A phenylalanine on a β-strand was the landmark of this site, lying where the binder's CDR2 and CDR3 loops met. It belongs to the target, a DUF2007 domain-containing protein from Flavobacteriales, and the binder was a nanobody (VHH).

Target sequence: MKSKYIHVFTGSMIEANRLVSDLSQININSIVKDEAKSANLAGFGVPNFLFTHKVFVKKKHLEKAKKLIKSLSFMQNT

Starting nanobody: QVQLVESGGGLVQAGGSLRLSCTASGRTFSTYAFAWFRQAPGKEREFLATVNLVFGTTYYMDSVKGRFTISRDKGKNTVYLQMDSLKPEDTAVYYCTAADTVDPSLLYWGQGTQVTVSS

Predicted starting complex, target first:
Amino acid sequence: MKSKYIHVFTGSMIEANRLVSDLSQININSIVKDEAKSANLAGFGVPNFLFTHKVFVKKKHLEKAKKLIKSLSFMQNT
Amino acid sequence: QVQLVESGGGLVQAGGSLRLSCTASGRTFSTYAFAWFRQAPGKEREFLATVNLVFGTTYYMDSVKGRFTISRDKGKNTVYLQMDSLKPEDTAVYYCTAADTVDPSLLYWGQGTQVTVSS
Repeated sequence: MKSKYIHVFTGSMIEANRLVSDLSQININSIVKDEAKSANLAGFGVPNFLFTHKVFVKKKHLEKAKKLIKSLSFMQNT
Repeated sequence: QVQLVESGGGLVQAGGSLRLSCTASGRTFSTYAFAWFRQAPGKEREFLATVNLVFGTTYYMDSVKGRFTISRDKGKNTVYLQMDSLKPEDTAVYYCTAADTVDPSLLYWGQGTQVTVSS
């Protein structure tokens, strides 16, 4: 059976690269895809580069990756 | 399912300041990006600013950069737009939006709050 990659984050190139680095530090390899996909926000004049990069992890790492992402957001203050 | 409620709109004199709030309910916002838009009478809807809740990174359109500041409350589902040096041209209905950073095509809108800048 093929390992399935699960989409866990969409953002800018800089944000995606930060997430890849953080995942790597907990031994999770990830795939980044540069998809110039028009989101609903792009139809309202949002610069496309804000949501062009998608980050994927293997399914076996999904819950650990989601915990990391949640912890990053929880640790950032206004 | 996410619901957004804006508040803090009102009438203010040119040069004044106003802080808008956007409170979300339904589910955790740790994986969302928030954005502020506005729409003036007879004009197209205009994107103003966004904040990514995972990293706290922000982006501002040139028309508001330096005058408007988007921020958030950690541990609360609230995002703010601090508007300083307001001009009559800033008069509009202001909308908060939220996009899931896993699937940004899932876009949620608030009802809008009126901001009127006199003089």

Every structure, gain, loss and tie below was computed, not measured. Numbering runs sequentially along each chain rather than following an antibody scheme, and all substitutions were in the binder.

That landmark, target Phe9, initially lay against binder Val54, Phe55 and Thr101. Aromatic residues of the nanobody's framework covered a target loop around Phe44 and Val46. Each variant was built on the best design so far, called the baseline.

## Variant 1: Ala99→Arg

Consider Ala99→Arg in CDR3, where the alanine rested against target Leu41. Relative to the starting design, predicted affinity was raised. Arginine kept that contact and reached target Phe51, although binder Leu107 left target Phe44. Its long side chain and flat, charged tip probably suited the aromatic ring. This became the baseline.

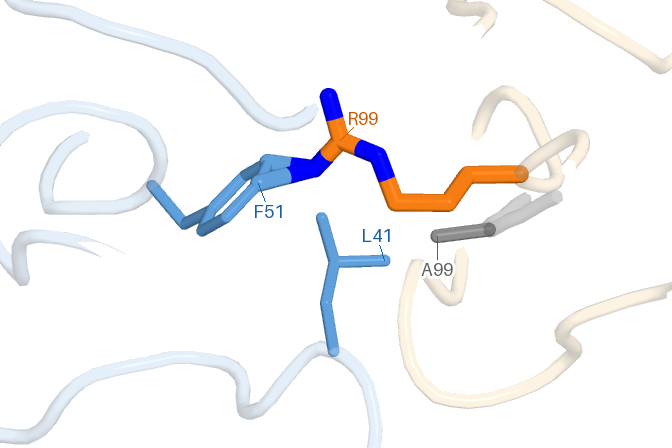
Ala99→Arg beside target Leu41 and Phe51, with the old side chain gray, the new one orange and target residues blue. Throughout, dashed lines are the polar contacts of just the one model drawn; the text follows the consensus of the predictions, so the two can differ.

## Variant 2: Leu53→Arg and Pro104→Ala

Leu53 in CDR2 touched target Met75 and shared a backbone hydrogen bond with target Phe74, while Pro104 in CDR3 sat on target Thr10. When arginine and alanine replaced them, the modelled complex was weaker. Arg53 only grazed target Ser73 and Gln76, and Ala104 hardly reached target Leu41. Either loss of packing could have been responsible.

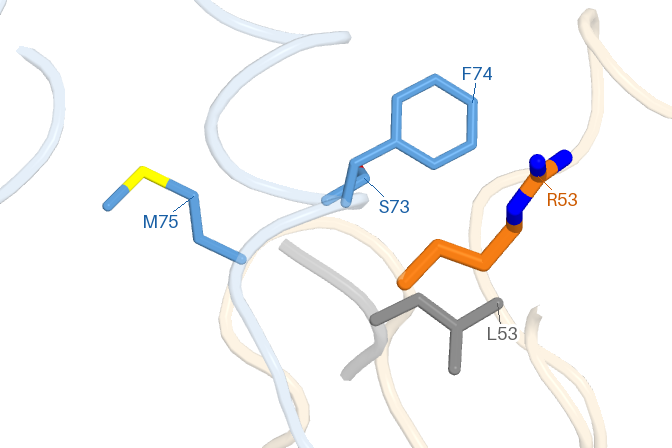
Leu53→Arg beside target Ser73, Phe74 and Met75.

## Variant 3: Thr50→Ala

Thr50→Ala shortened a CDR2 residue that leaned on target Leu50; predicted binding was diminished. Alanine scarcely reached the leucine, suggesting that threonine's bulk had filled useful space. Binder Tyr59 gained hydrogen bonds to target Ser12 and Glu15, but contacts with target Phe44 and Pro47 were lost.

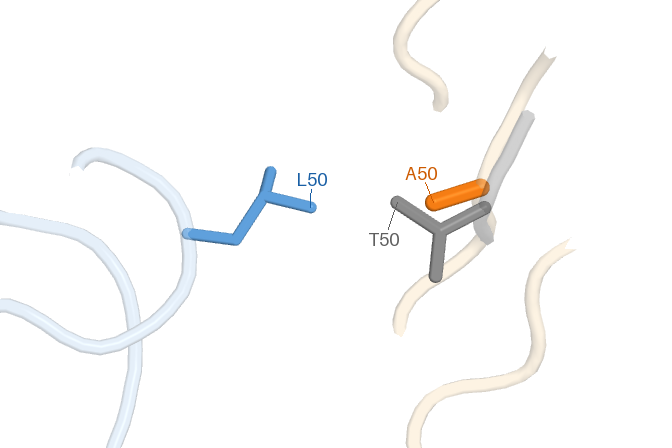
Thr50→Ala next to target Leu50.

## Variant 4: Ser30→Val

Ser30 in CDR1 had no stable target contact in the baseline. Where Ser30→Val was made, computed affinity was roughly preserved. Valine settled against target Lys70 and Ser73, but other binder residues lost packing with target Leu50 and Met75, perhaps cancelling the gain. The baseline stayed unchanged.

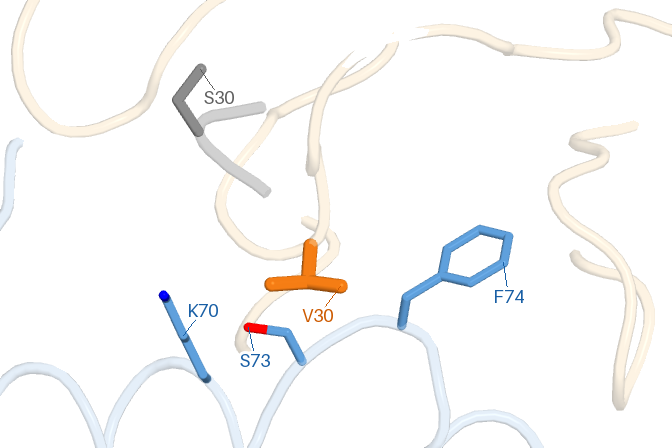
Ser30→Val near target Lys70, Ser73 and Phe74, with the old binder overlaid on the new pose.

## Variant 5: Leu53→Gln

Take Leu53→Gln, replacing the leucine that met target Phe74 and Met75. Against the baseline, predicted affinity was lowered. Glutamine merely brushed target Ser73 and Phe74, the backbone hydrogen bond disappeared, and packing on target Leu41 and Leu50 thinned. A polar amide may have been a poor substitute for leucine's nonpolar branch.

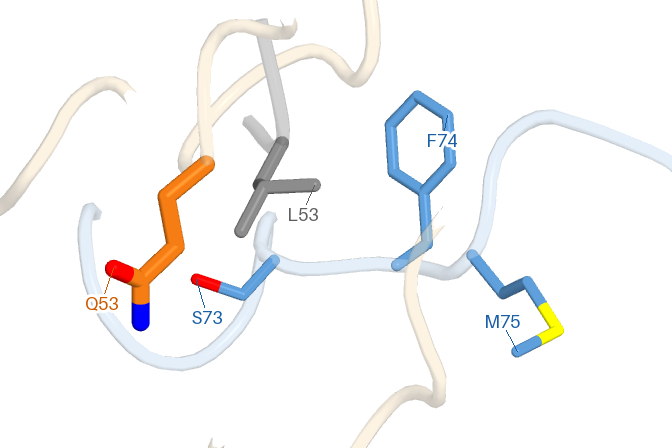
Leu53→Gln beside target Ser73, Phe74 and Met75.

## Variant 6: Leu107→Thr

Leu107 in CDR3 had no persistent target partner in the baseline. When Leu107→Thr was introduced, the complex was predicted to be weaker. Threonine found no partner either, and binder Arg99 lost its contact with target Leu41. The leucine may have helped indirectly by supporting the shape of CDR3.

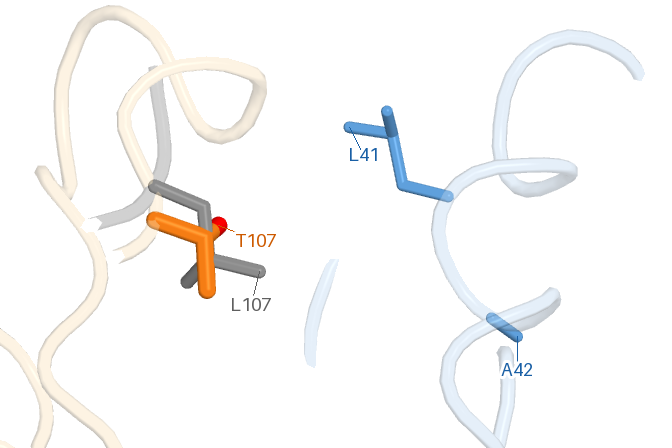
Leu107→Thr with target Leu41 and Ala42.

## Variant 7: Phe29→Tyr and Val54→Lys

Phe29 in CDR1 skimmed target Asn77, whereas Val54 in CDR2 nestled among target Phe9, Ile69 and Leu72. With tyrosine and lysine in their places, expected binding was greatly diminished. No reliable bound arrangement emerged. Putting lysine's charge into a hydrophobic patch seemed the likelier cause, but neither substitution was tried alone.

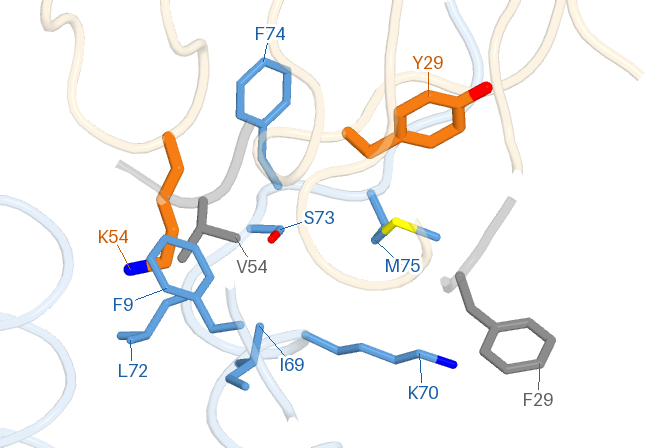
Phe29→Tyr and Val54→Lys with target residues including Phe9, Ile69 and Leu72.

## Variant 8: Thr31→Asp and Val102→Asn

Thr31 in CDR1 made no lasting contact, while Val102 in CDR3 covered target His7 and Val8 and hydrogen-bonded through its backbone to target Thr10. Where both substitutions were made, predicted affinity slipped. Both new residues made only glancing contacts around target Val8 and Phe9. Losing valine's fit along the strand was a plausible cause, though the added charge could also have mattered.

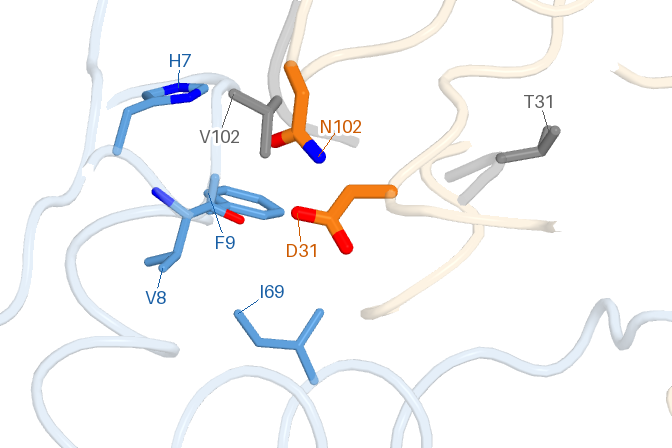
Thr31→Asp and Val102→Asn with target His7, Val8, Phe9 and Ile69.

## Variant 9: Leu106→Pro

Consider Leu106→Pro, at a CDR3 position with no regular hold on the target. Computed affinity was neither clearly raised nor lowered, and the substitution was not kept. Proline also stayed unengaged. Binder Asp103 gained a salt bridge to target Lys66, and binder Val102 reached target Lys66 and Ile69, but losses at target Leu41, Pro47 and Met75 may have offset this.

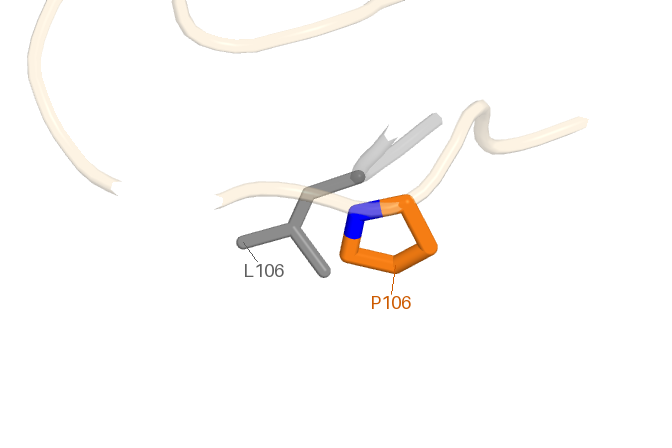
Leu106→Pro, with no target residue close enough to draw.

## Variant 10: Thr101→Lys

Thr101 in CDR3 lay against target Phe9 and formed a backbone-to-backbone hydrogen bond with target Thr10. When Thr101→Lys was introduced, the modelled complex was far weaker. The binder could no longer be placed with confidence. A long, charged side chain probably could not fit where the two backbones came so close.

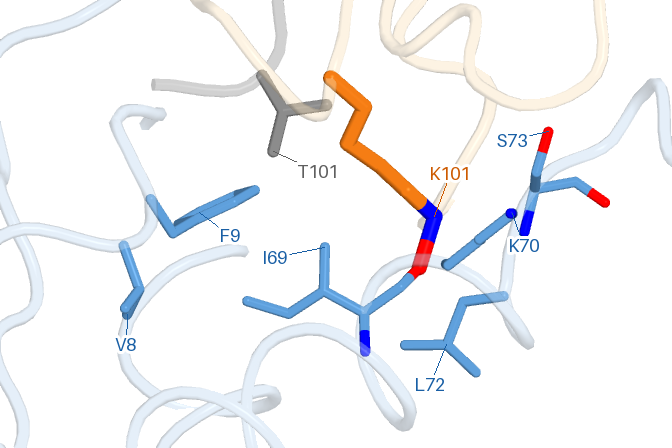
Thr101→Lys with target residues including Val8, Phe9, Ile69 and Leu72.

## Variant 11: Pro104→Glu and Ser105→Trp

In CDR3, Pro104 rested on target Thr10 and Ser105 just reached target Asn40. The double mutant's predicted binding was diminished. Glutamate only skirted target Lys54, as tryptophan did target Lys37, and binder Arg99 left target Leu41. Neither the charge nor the large ring appeared to find a firm partner.

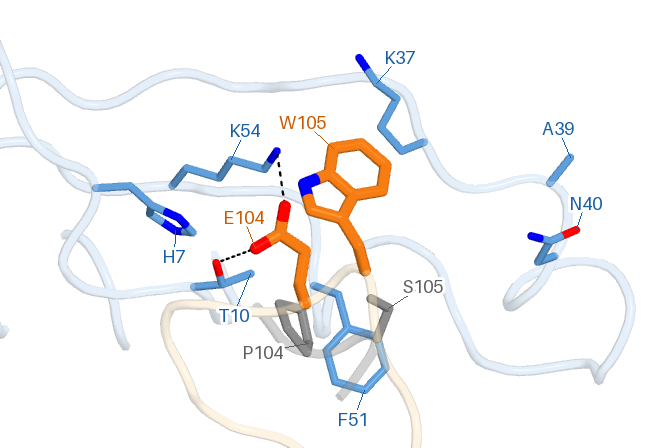
Pro104→Glu and Ser105→Trp with target residues including Thr10, Lys37, Asn40 and Lys54.

## Variant 12: Pro104→Met

Pro104→Met exchanged the rigid ring on target Thr10 for a flexible, nonpolar chain. Here, expected affinity was essentially preserved. Methionine kept that contact and added target Phe51, but the pose shifted and contacts with target Phe44 and Met75 were lost. Proline thus seemed dispensable, though it remained in the baseline.

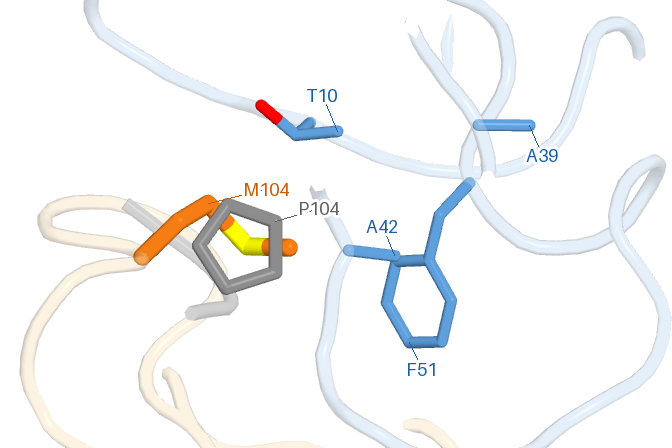
Pro104→Met with target Thr10, Ala39, Ala42 and Phe51.

## Variant 13: Leu53→Arg and Tyr59→Ile

Take Leu53→Arg with Tyr59→Ile, both in CDR2. The leucine met target Phe74 and Met75, and the tyrosine spanned target Pro47, Phe49 and Leu50. Relative to the baseline, predicted affinity was sharply lowered. There was no trustworthy pose to inspect, but disturbing separate patches at once may have removed too much support.

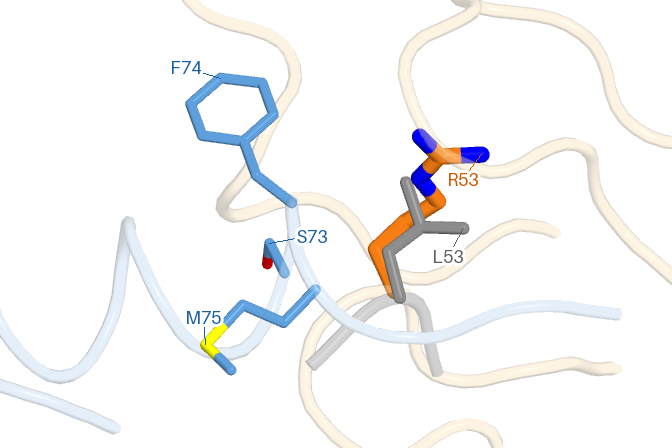
Leu53→Arg near target Ser73, Phe74 and Met75.

## Variant 14: Ser30→Val and Tyr32→Phe

Neither Ser30 nor Tyr32 in CDR1 consistently touched the target. When valine and phenylalanine were introduced together, the predicted complex was far tighter. Val30's backbone hydrogen-bonded to target Ser73, while Phe32 had no stable target contact.

The pose shifted: binder Arg72 gained a hydrogen bond to the backbone of target Gln76, binder Lys74 met target Asn77, and binder Val102 reached target Ile69. Binder Leu53 released target Phe74 and Met75, and binder Arg45 left target Phe44.

A less polar CDR1 may have settled differently and reseated the binder. Ser30→Val alone had been neutral, so Tyr32→Phe apparently mattered, but whether it needed the valine was untested. Both joined Arg99 in the baseline.

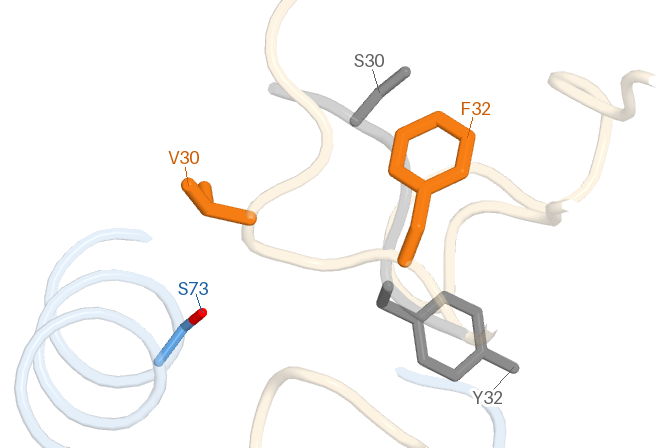
Ser30→Val and Tyr32→Phe near target Ser73, with the old binder overlaid on the new pose.

## Variant 15: Thr101→Val

Thr101 now touched target Phe9 and Phe51 and retained its backbone bond to target Thr10. Thr101→Val swapped its hydroxyl for a methyl; computed binding was greatly diminished. Valine kept target Phe9 and the backbone bond, but not target Phe51. Binder Arg72 lost its bond to target Gln76, while binder Leu53 returned to target Phe74 and Met75. These changes hardly explained so large a drop, though the hydroxyl may have helped shape the loop.

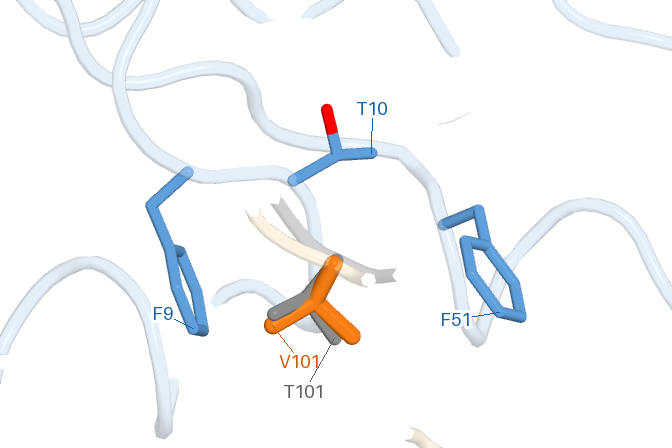
Thr101→Val with target Phe9, Thr10 and Phe51.

## Variant 16: Ala33→Thr

Ala33 in CDR1 sat against target Phe51. Where Ala33→Thr was made, predicted affinity fell. Threonine kept that contact and added target Phe44, but binder Arg72 and Lys74 let go of target Gln76 and Asn77. The extra bulk may have nudged the binder away from the target's C-terminal end.

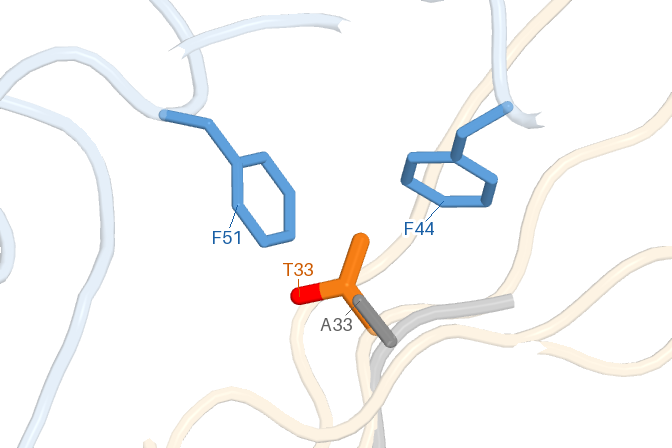
Ala33→Thr beside target Phe44 and Phe51.

## Variant 17: Leu53→Ser

Consider Leu53→Ser, where the leucine's backbone now hydrogen-bonded to target Ser73 and Asn77. Against the baseline, modelled affinity was lowered. In a shifted pose, serine kept the bond to target Ser73 and engaged target Phe74 and Met75, but the bonds to target Gln76 and Asn77 disappeared. As the other polar replacements also suggested, leucine may have helped position CDR2, which added local contacts could not make up for.

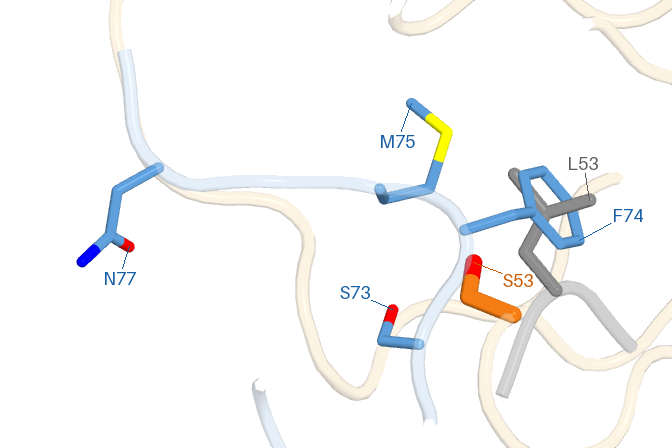
Leu53→Ser with target Ser73, Phe74, Met75 and Asn77.

## What the predictions favored

The best design carried Ser30→Val, Tyr32→Phe and Ala99→Arg, and was predicted to bind far better than the start.

Its sequence: QVQLVESGGGLVQAGGSLRLSCTASGRTFVTFAFAWFRQAPGKEREFLATVNLVFGTTYYMDSVKGRFTISRDKGKNTVYLQMDSLKPEDTAVYYCTARDTVDPSLLYWGQGTQVTVSS

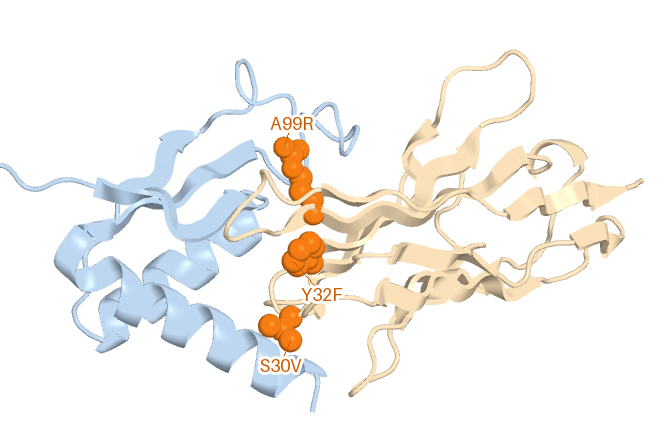
The final complex, with the target pale blue, the binder pale orange and the substituted side chains as orange spheres.

The predictions favored hydrophobic cover over target Phe9, Ile69 and Leu72, supplied by binder Val54 and Phe55. Along the target strand, they strongly preferred threonine at binder position 101 to valine or lysine, with nonpolar Val102 beside it. Binder Asn52 and Thr57 offered hydrogen bonds to target Glu15, although, like binder Phe55, they were never varied.

Against the target loop from Phe44 to Phe51, the favored binder had a small Ala33, a long Arg99, Thr50 rather than alanine, and an aromatic Tyr59. It also kept Leu53 and Leu107 and paired Val30 with Phe32, in a pose that brought its framework against target Gln76 and Asn77. The evidence for binder positions 54, 59 and 102 came only from double substitutions.

The predictions argued against lysine near target Phe9, polar replacements for binder Leu53 or Leu107, and extra bulk at binder position 33. They also discouraged chasing new local contacts at the expense of those already holding the interface together.